# Side-chain chemistry at a minibinder interface with a SWIM-type domain protein

A binding site that mixes hydrophobic side chains with charges of both signs poses a chemical problem: a partner must cover the nonpolar surface while compensating the polar groups it shields from water. The largely helical site examined here, on a bacterial SWIM-type domain-containing protein, was of this kind. All structures were models of the complex, and all binding outcomes were predicted from them rather than measured.

Target sequence: MIEEHDALTIRCPQLGGEVPFRYCRTVNEGLPCRQVIICWEFRFAIRAFLNEHYSVDQIERALASPAKTRIQTIVELVEKARKSKNEEKR

Starting binder: SELEEILKELKNGNFSVKNIKKAIKLIKKLAKKAKSIEDGREMRIDAIQKIYFIMLLVDRIKDEEKREELMEILDEGKAEVREILNN

Backbone model:
Amino acid sequence: MIEEHDALTIRCPQLGGEVPFRYCRTVNEGLPCRQVIICWEFRFAIRAFLNEHYSVDQIERALASPAKTRIQTIVELVEKARKSKNEEKR
Amino acid sequence: SELEEILKELKNGNFSVKNIKKAIKLIKKLAKKAKSIEDGREMRIDAIQKIYFIMLLVDRIKDEEKREELMEILDEGKAEVREILNN
């Protein structure tokens, strides 16, 4: 199940705080963070997880994604939170 | 580039010890270049991510003996790349 590891937490160097794996696997426009393997390789079988739930093309796009600044990341998270609120009211 | 051509071959399922070793050699060259740049963090990440991507491709090989052989080579290559980046 794709949610199997969602509650595990790790310190995110981009945000400077603890985040759940659910964030790490979805933050890149629904795809994993570009650094997801570096962050998680010693916690669980992250490569097996990625191969089970994602296509080669999705993995390649995620890992090749351009770096974002901390400010860009925060702005995108705020916009995501606003969109979620709007969808909830519907 | 030469590395991009090898990655294309690997994505198409053309796995060989020769191609894996060549990919690792080229990634080690990237790692050495990244180490020589004072603010080369993104290039360092790129080098290690390319090793991980190849490992993900090799993980999909159904022939267990071939998969294990190539992964052993990749594990050694990853350690070598990390050594370059850390020293």

The 87-residue minibinder met the target mainly through helix 3, with support from helices 1 and 4. Each candidate added mutations to the current lead, initially the starting binder, and was compared with it.

## Helix 3 and the target's charged residues

The first candidate combined M55A, D59E and M71E. Binder Met55 had packed against target Arg47, Asp59 had formed a salt bridge with that arginine, and Met71 had grazed it. Computed binding went down. Ala55 and Glu59 still met Arg47, but binder Lys78 lost its bridge to target Glu41 and lay near the like-charged arginine. Removing the methionines may have left this patch less well covered.

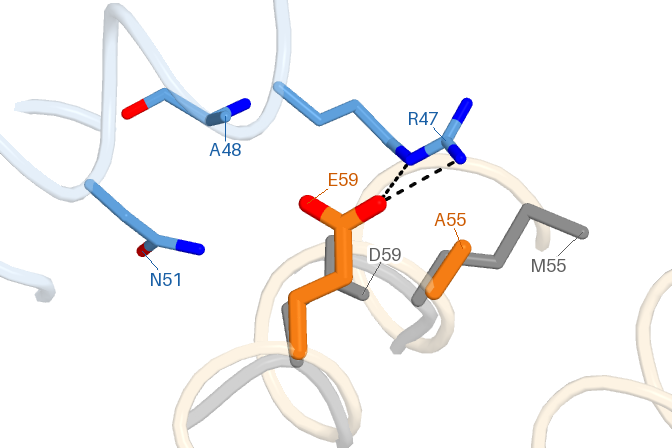
D59E and M55A beside target Arg47 and Asn51, with old side chains gray, new ones orange and target residues blue. Dashes in these pictures mark polar contacts in a single prediction; the text goes by what most predictions agree on, which may be fewer bonds.

R41N, Q49D and Y52E came next. Binder Arg41 had brushed target Gln35, Gln49 had hydrogen-bonded to the target's Arg34 backbone, and Tyr52 had covered target Ile37, Ile38 and Glu41, hydrogen-bonding to the last. The predicted effect was strongly negative. Asp49 and Glu52 gained salt bridges to target Arg34 and Arg47, respectively, but Glu52 also sat near Glu41. Repulsion and the missing ring probably outweighed those gains.

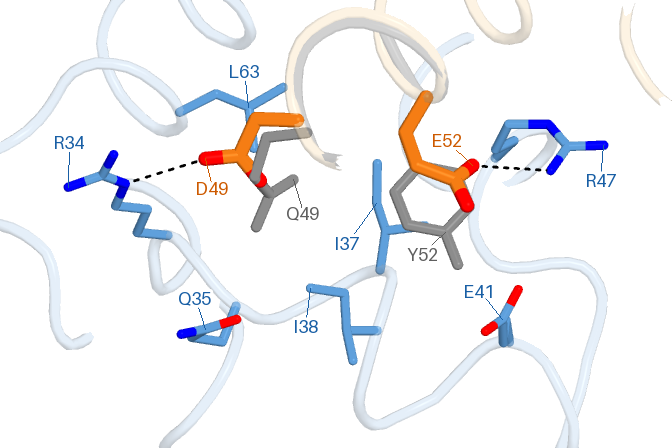
Y52E and Q49D near target Arg34, Ile37, Ile38, Glu41 and Arg47.

## Around target Asn51, Val56 and Glu60

K11Y replaced a lysine bridged to target Glu60. Its companion, R60L, replaced an arginine that packed on target Asn51 and Val56 and hydrogen-bonded to Asn51 and the Tyr54 backbone. The pair was predicted to bind far more weakly. Tyr11 rested on Val56 and Leu60 on Asn51, suggesting that packing could not substitute for the lost polar interactions.

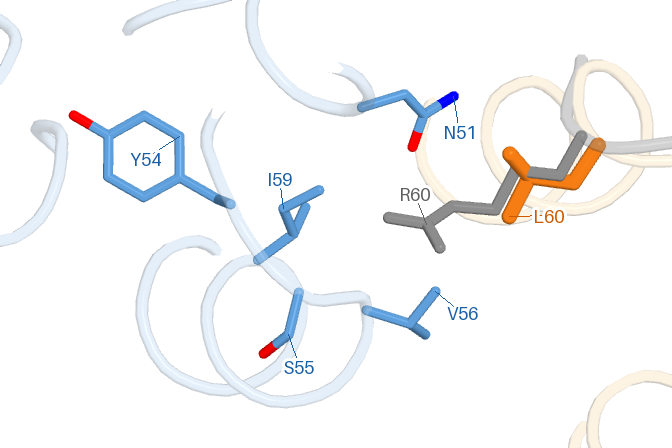
R60L near target Asn51, Tyr54 and Val56.

Another candidate carried D46F, R60D and K78E. Binder Asp46 had no steady contact, Arg60 had its hydrogen bonds, and Lys78 paired with target Glu41. Computed binding fell sharply. The binder shifted, Glu78 paired with target Arg47, and neither Phe46 nor Asp60 engaged the target steadily. Aspartate presumably lacked the reach and hydrogen-bond donors of arginine.

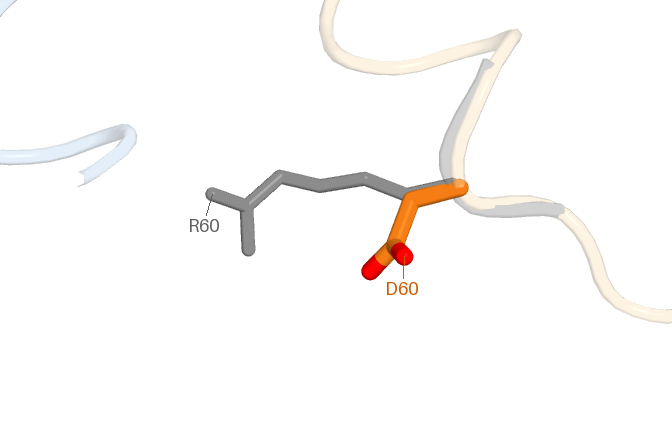
R60D with the old binder laid onto the new pose and no target residue close enough to draw.

K11R and F53V altered the lysine paired with target Glu60 and a phenylalanine lying across target Val56, Glu60 and Leu63. This candidate was predicted to bind worse. Arg11 preserved the salt bridge, whereas Val53 reached only Glu60, making lost hydrophobic coverage the likelier cause.

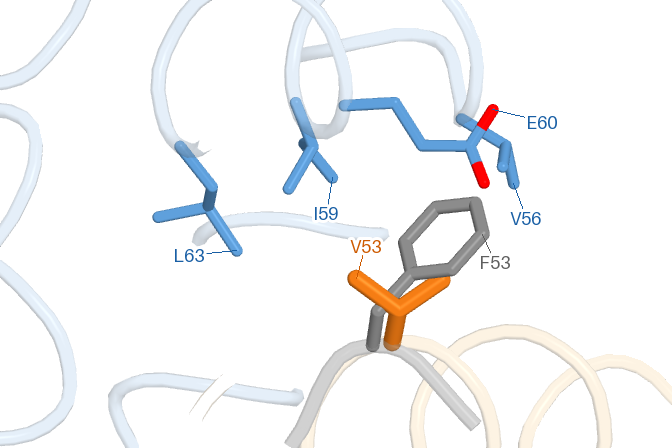
F53V facing target Val56, Glu60 and Leu63.

## The middle of helix 3

I48L was combined with D59E. Binder Ile48 had packed on target Ile38, and Asp59 had bridged to target Arg47. The predicted effect was positive, and both mutations entered the current lead. Leu48 kept its contact, while the longer Glu59 added packing against Arg47. Binder Leu56 and Arg60 also engaged target Asn51 more fully. A closer fit there may have helped, but neither mutation was isolated, and D59E had also appeared in the unfavorable first candidate.

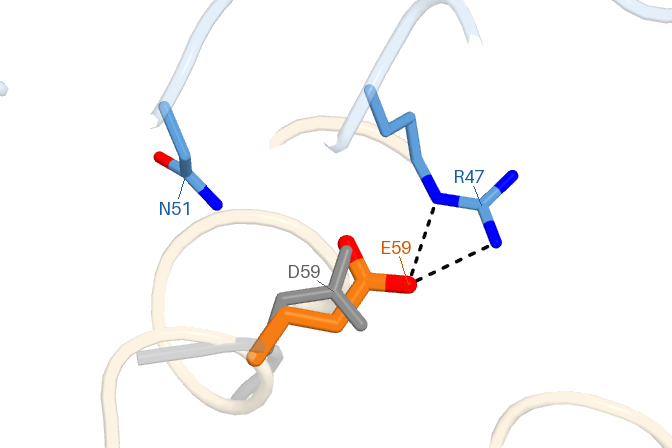
D59E beside target Arg47 and Asn51.

L56R and E59S followed. Binder Leu56 had packed among target Arg47, Asn51 and Ile59, its backbone hydrogen-bonding to Asn51, while Glu59 paired with Arg47. Computed binding dropped steeply. No reliable binding arrangement emerged, plausibly because a positive charge had been placed beside Arg47 just as its acidic partner was removed.

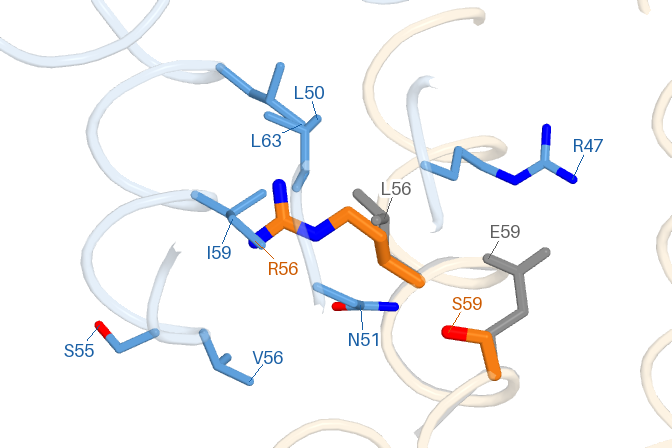
L56R and E59S laid onto the earlier design's pose, near target Arg47, Leu50, Asn51 and Ile59.

The next candidate carried Y52K, L56E and R60K. Binder Tyr52 had contacted target Ile37 and Glu41, while Leu56 and Arg60 both met target Asn51. It was predicted to bind much worse. Its position on the target was uncertain, so no new contacts could be assigned. Charges replacing the ring and the leucine would probably be costly to bury.

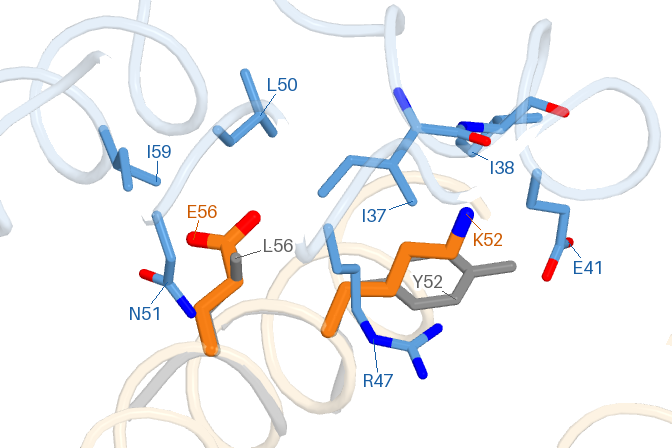
L56E and Y52K laid onto the earlier design's pose, near target Ile37, Glu41, Arg47 and Ile59.

## The flanks of helix 3

I45T and R60H changed an isoleucine resting on target Ile38 and the arginine bonded to target Asn51 and Tyr54. The predicted effect was large and negative. Thr45 touched target Gln35 instead, and His60 merely packed on Asn51. Although polar, histidine was apparently too short to reproduce the arginine's hydrogen bonds.

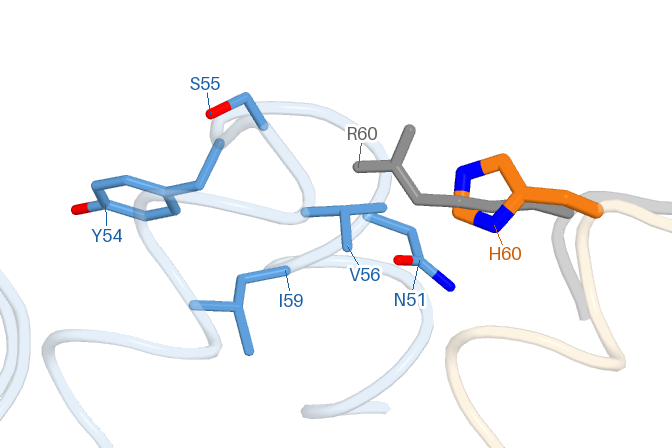
R60H near target Asn51, Tyr54 and Val56.

K11N and I45M targeted the lysine bridged to target Glu60 and the isoleucine on target Ile38. Computed binding declined. Met45 kept Ile38 and added target Gln35, but Asn11 only skimmed the surface. The lost salt bridge offered one explanation, as did the loss of binder Leu56's packing on target Ile59.

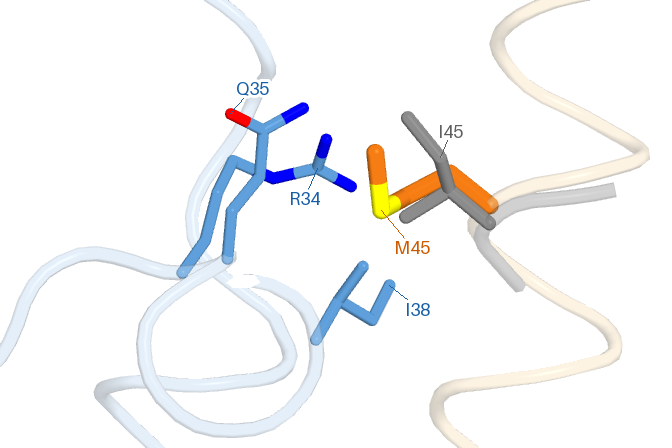
I45M beside target Arg34, Gln35 and Ile38.

## The aromatic pair and its neighbors

Y52F and F53Y were tested together. Binder Tyr52 had hydrogen-bonded to target Glu41 and packed on Ile37, while Phe53 spanned target Val56, Ile59, Glu60 and Leu63. Predicted binding was essentially unchanged, so the current lead stayed. Phe52 lost the hydrogen bond but also covered target Ile38. Tyr53 retained only Glu60, and binder Lys11 gained a bridge to target Asp57. The Tyr52 hydroxyl therefore seemed dispensable in this combination.

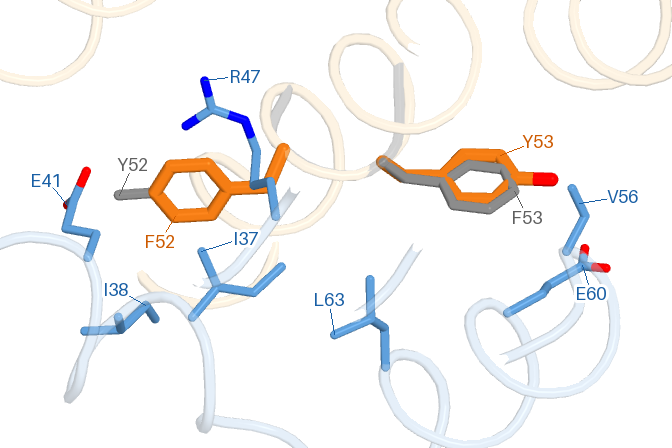
Y52F and F53Y near target Ile37, Ile38, Glu41, Glu60 and Leu63.

K11R, F53H and R82H altered two binder residues touching target Glu60, along with an arginine that bridged to target Glu41 and packed on Phe42. The predicted effect was about neutral, and the mutations were not retained. Arg11 bridged to target Asp57 and Glu60, His53 hydrogen-bonded to Glu60 while touching Leu63, and His82 hydrogen-bonded to Glu41. These polar gains may have offset reduced packing.

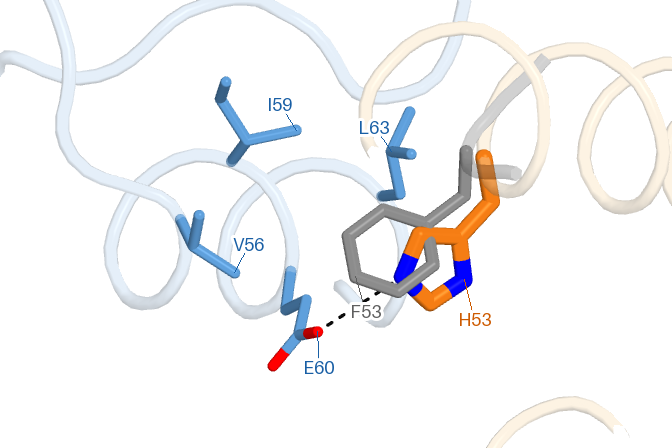
F53H facing target Val56, Glu60 and Leu63.

Y52W and L56Q replaced the tyrosine over target Ile37 and Glu41 and the leucine against target Ile59. This candidate was predicted to bind far more weakly. Modeling gave no dependable placement. The larger ring may have crowded the interface, or the amide may have suited the leucine's hydrophobic site poorly.

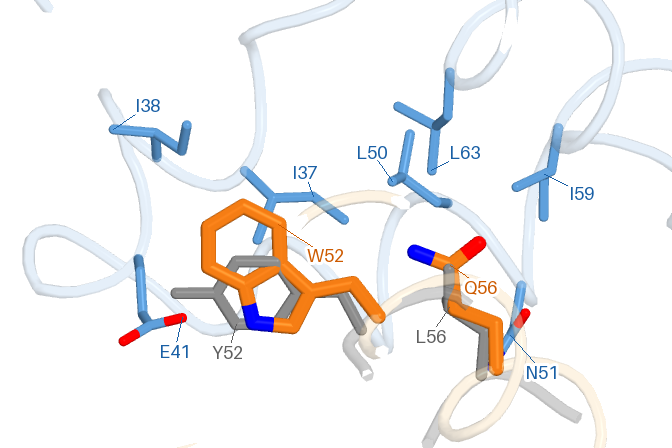
L56Q and Y52W near target Ile37, Glu41, Leu50 and Ile59.

## The face spanning target Arg34 to Ile59

E42K, L48Y and L56A came next. Binder Glu42 had paired with target Arg34, Leu48 had touched target Ile38, and Leu56 had packed on target Arg47, Asn51 and Ile59. Computed binding went down substantially. Again the complex could not be modeled with confidence. Alanine could have left a cavity, although the charge reversal and bulky tyrosine were also plausible causes.

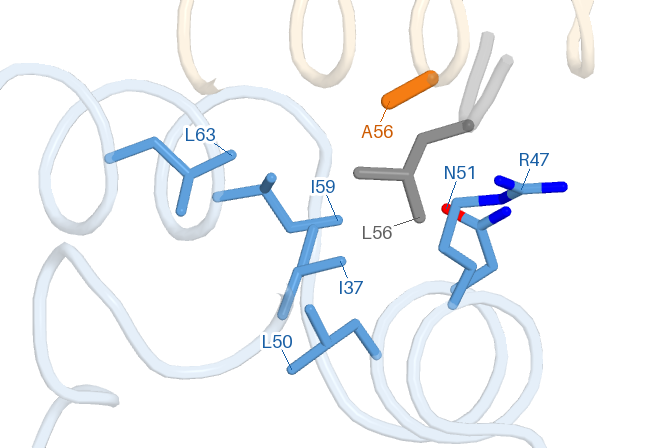
L56A near target Arg47, Leu50, Asn51 and Ile59.

I45T was then paired with L56Y, changing the residues packed on target Ile38 and Ile59, respectively. The predicted effect was heavily negative. No trustworthy pose was obtained, perhaps because tyrosine was too large. Every candidate replacing binder Leu56 had behaved this way, suggesting a need for both its shape and its hydrophobicity, although each carried other mutations.

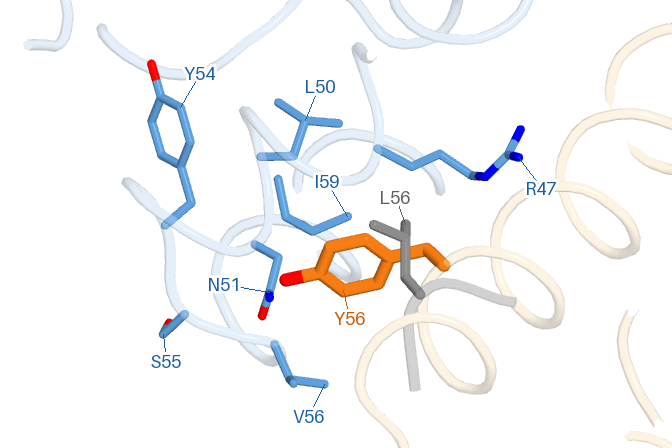
L56Y near target Arg47, Leu50, Asn51 and Ile59.

## Contacts along helices 3 and 4

F53V, R60T and R82Y replaced the ring across target Val56 and Leu63, the arginine bonded to target Asn51, and the arginine paired with target Glu41. The candidate was predicted to bind far worse. All three replacements made only marginal contact, so the interface probably weakened in several places at once.

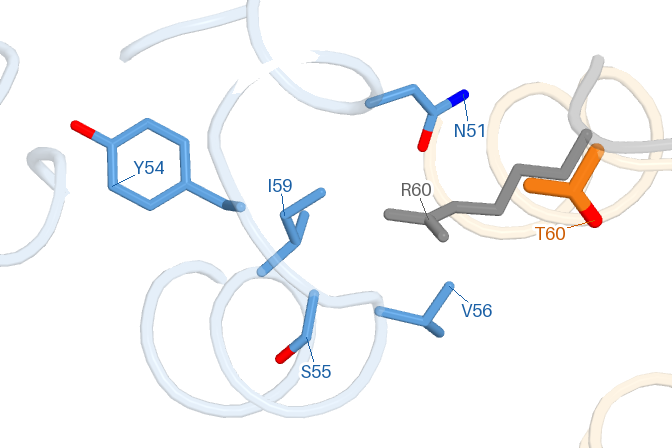
R60T near target Asn51, Tyr54 and Val56.

F53Y and R60P altered two binder residues that both packed on target Val56, with Arg60 also supplying hydrogen bonds. Computed binding fell markedly. Tyr53 still covered target Val56 and Leu63, but Pro60 scarcely reached target Asn51. Because F53Y had appeared in a neutral candidate, proline was the likelier cause: it lacked arginine's donors and could disturb the helix.

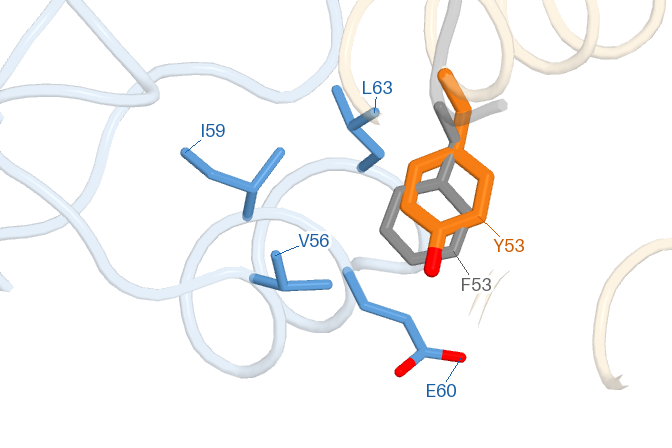
F53Y facing target Val56, Glu60 and Leu63.

I6V, K21R and Q49N were combined. Binder Ile6 and Lys21 had no steady target contacts, while Gln49 hydrogen-bonded to the target's Arg34 backbone and packed on Leu63. This candidate was predicted to bind more tightly and became the current lead. Asn49 kept those contacts and added a hydrogen bond to the Leu63 backbone. Binder Arg41 and Ile45 also engaged target Gln35, and Glu42 touched target Ala67. The shorter amide may have drawn this end closer, although indirect effects of Val6 and Arg21, still without steady contacts, could not be excluded.

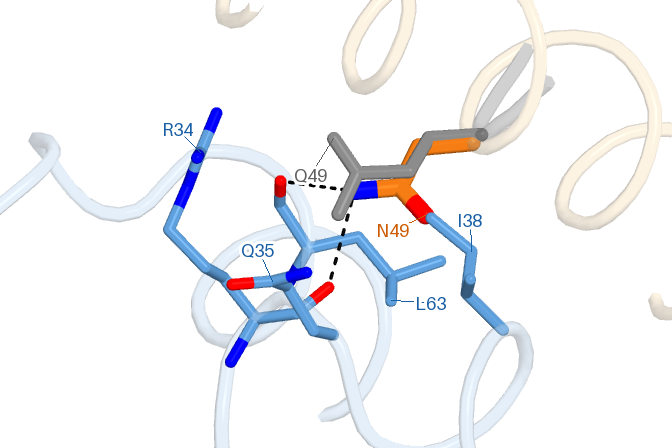
Q49N among target Arg34, Gln35, Ile38 and Leu63.

## What the target wants from a binder

The best design overall carried I6V, K21R, I48L, Q49N and D59E. It was predicted to bind better than the starting binder, with a confidently modeled interface.

Final binder: SELEEVLKELKNGNFSVKNIRKAIKLIKKLAKKAKSIEDGREMRIDALNKIYFIMLLVERIKDEEKREELMEILDEGKAEVREILNN

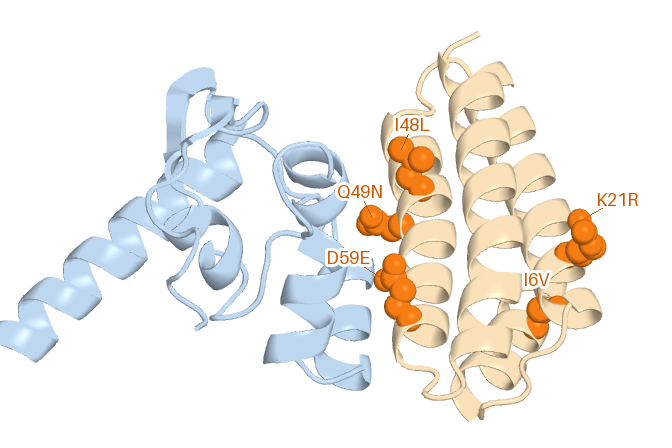
The final complex, with the target pale blue, the binder pale orange and side chains differing from the start shown as orange spheres.

The predictions most consistently favored binder Leu56, packed against target Arg47, Asn51 and Ile59, and binder Arg60, hydrogen-bonded to target Asn51 and the Tyr54 backbone. They also favored rings at binder positions 52 and 53: tyrosine or phenylalanine over target Ile37 and Ile38, and phenylalanine, tyrosine or histidine near target Glu60 and Leu63.

Around this core, the preferred binder had aliphatic residues at 45 and 48 against target Ile38, and asparagine at 49 linking two stretches of target backbone. Its charges were complementary, with Glu42 facing target Arg34, Glu59 facing target Arg47, a basic residue at 11 facing target Glu60, and Lys78 and Arg82 facing target Glu41.

With the caveat that mutations were always tested in combination, the predictions argued against replacing binder Leu56 or Arg60, putting a charge at 52, shrinking 53 to valine, or trading central packing for additional salt bridges.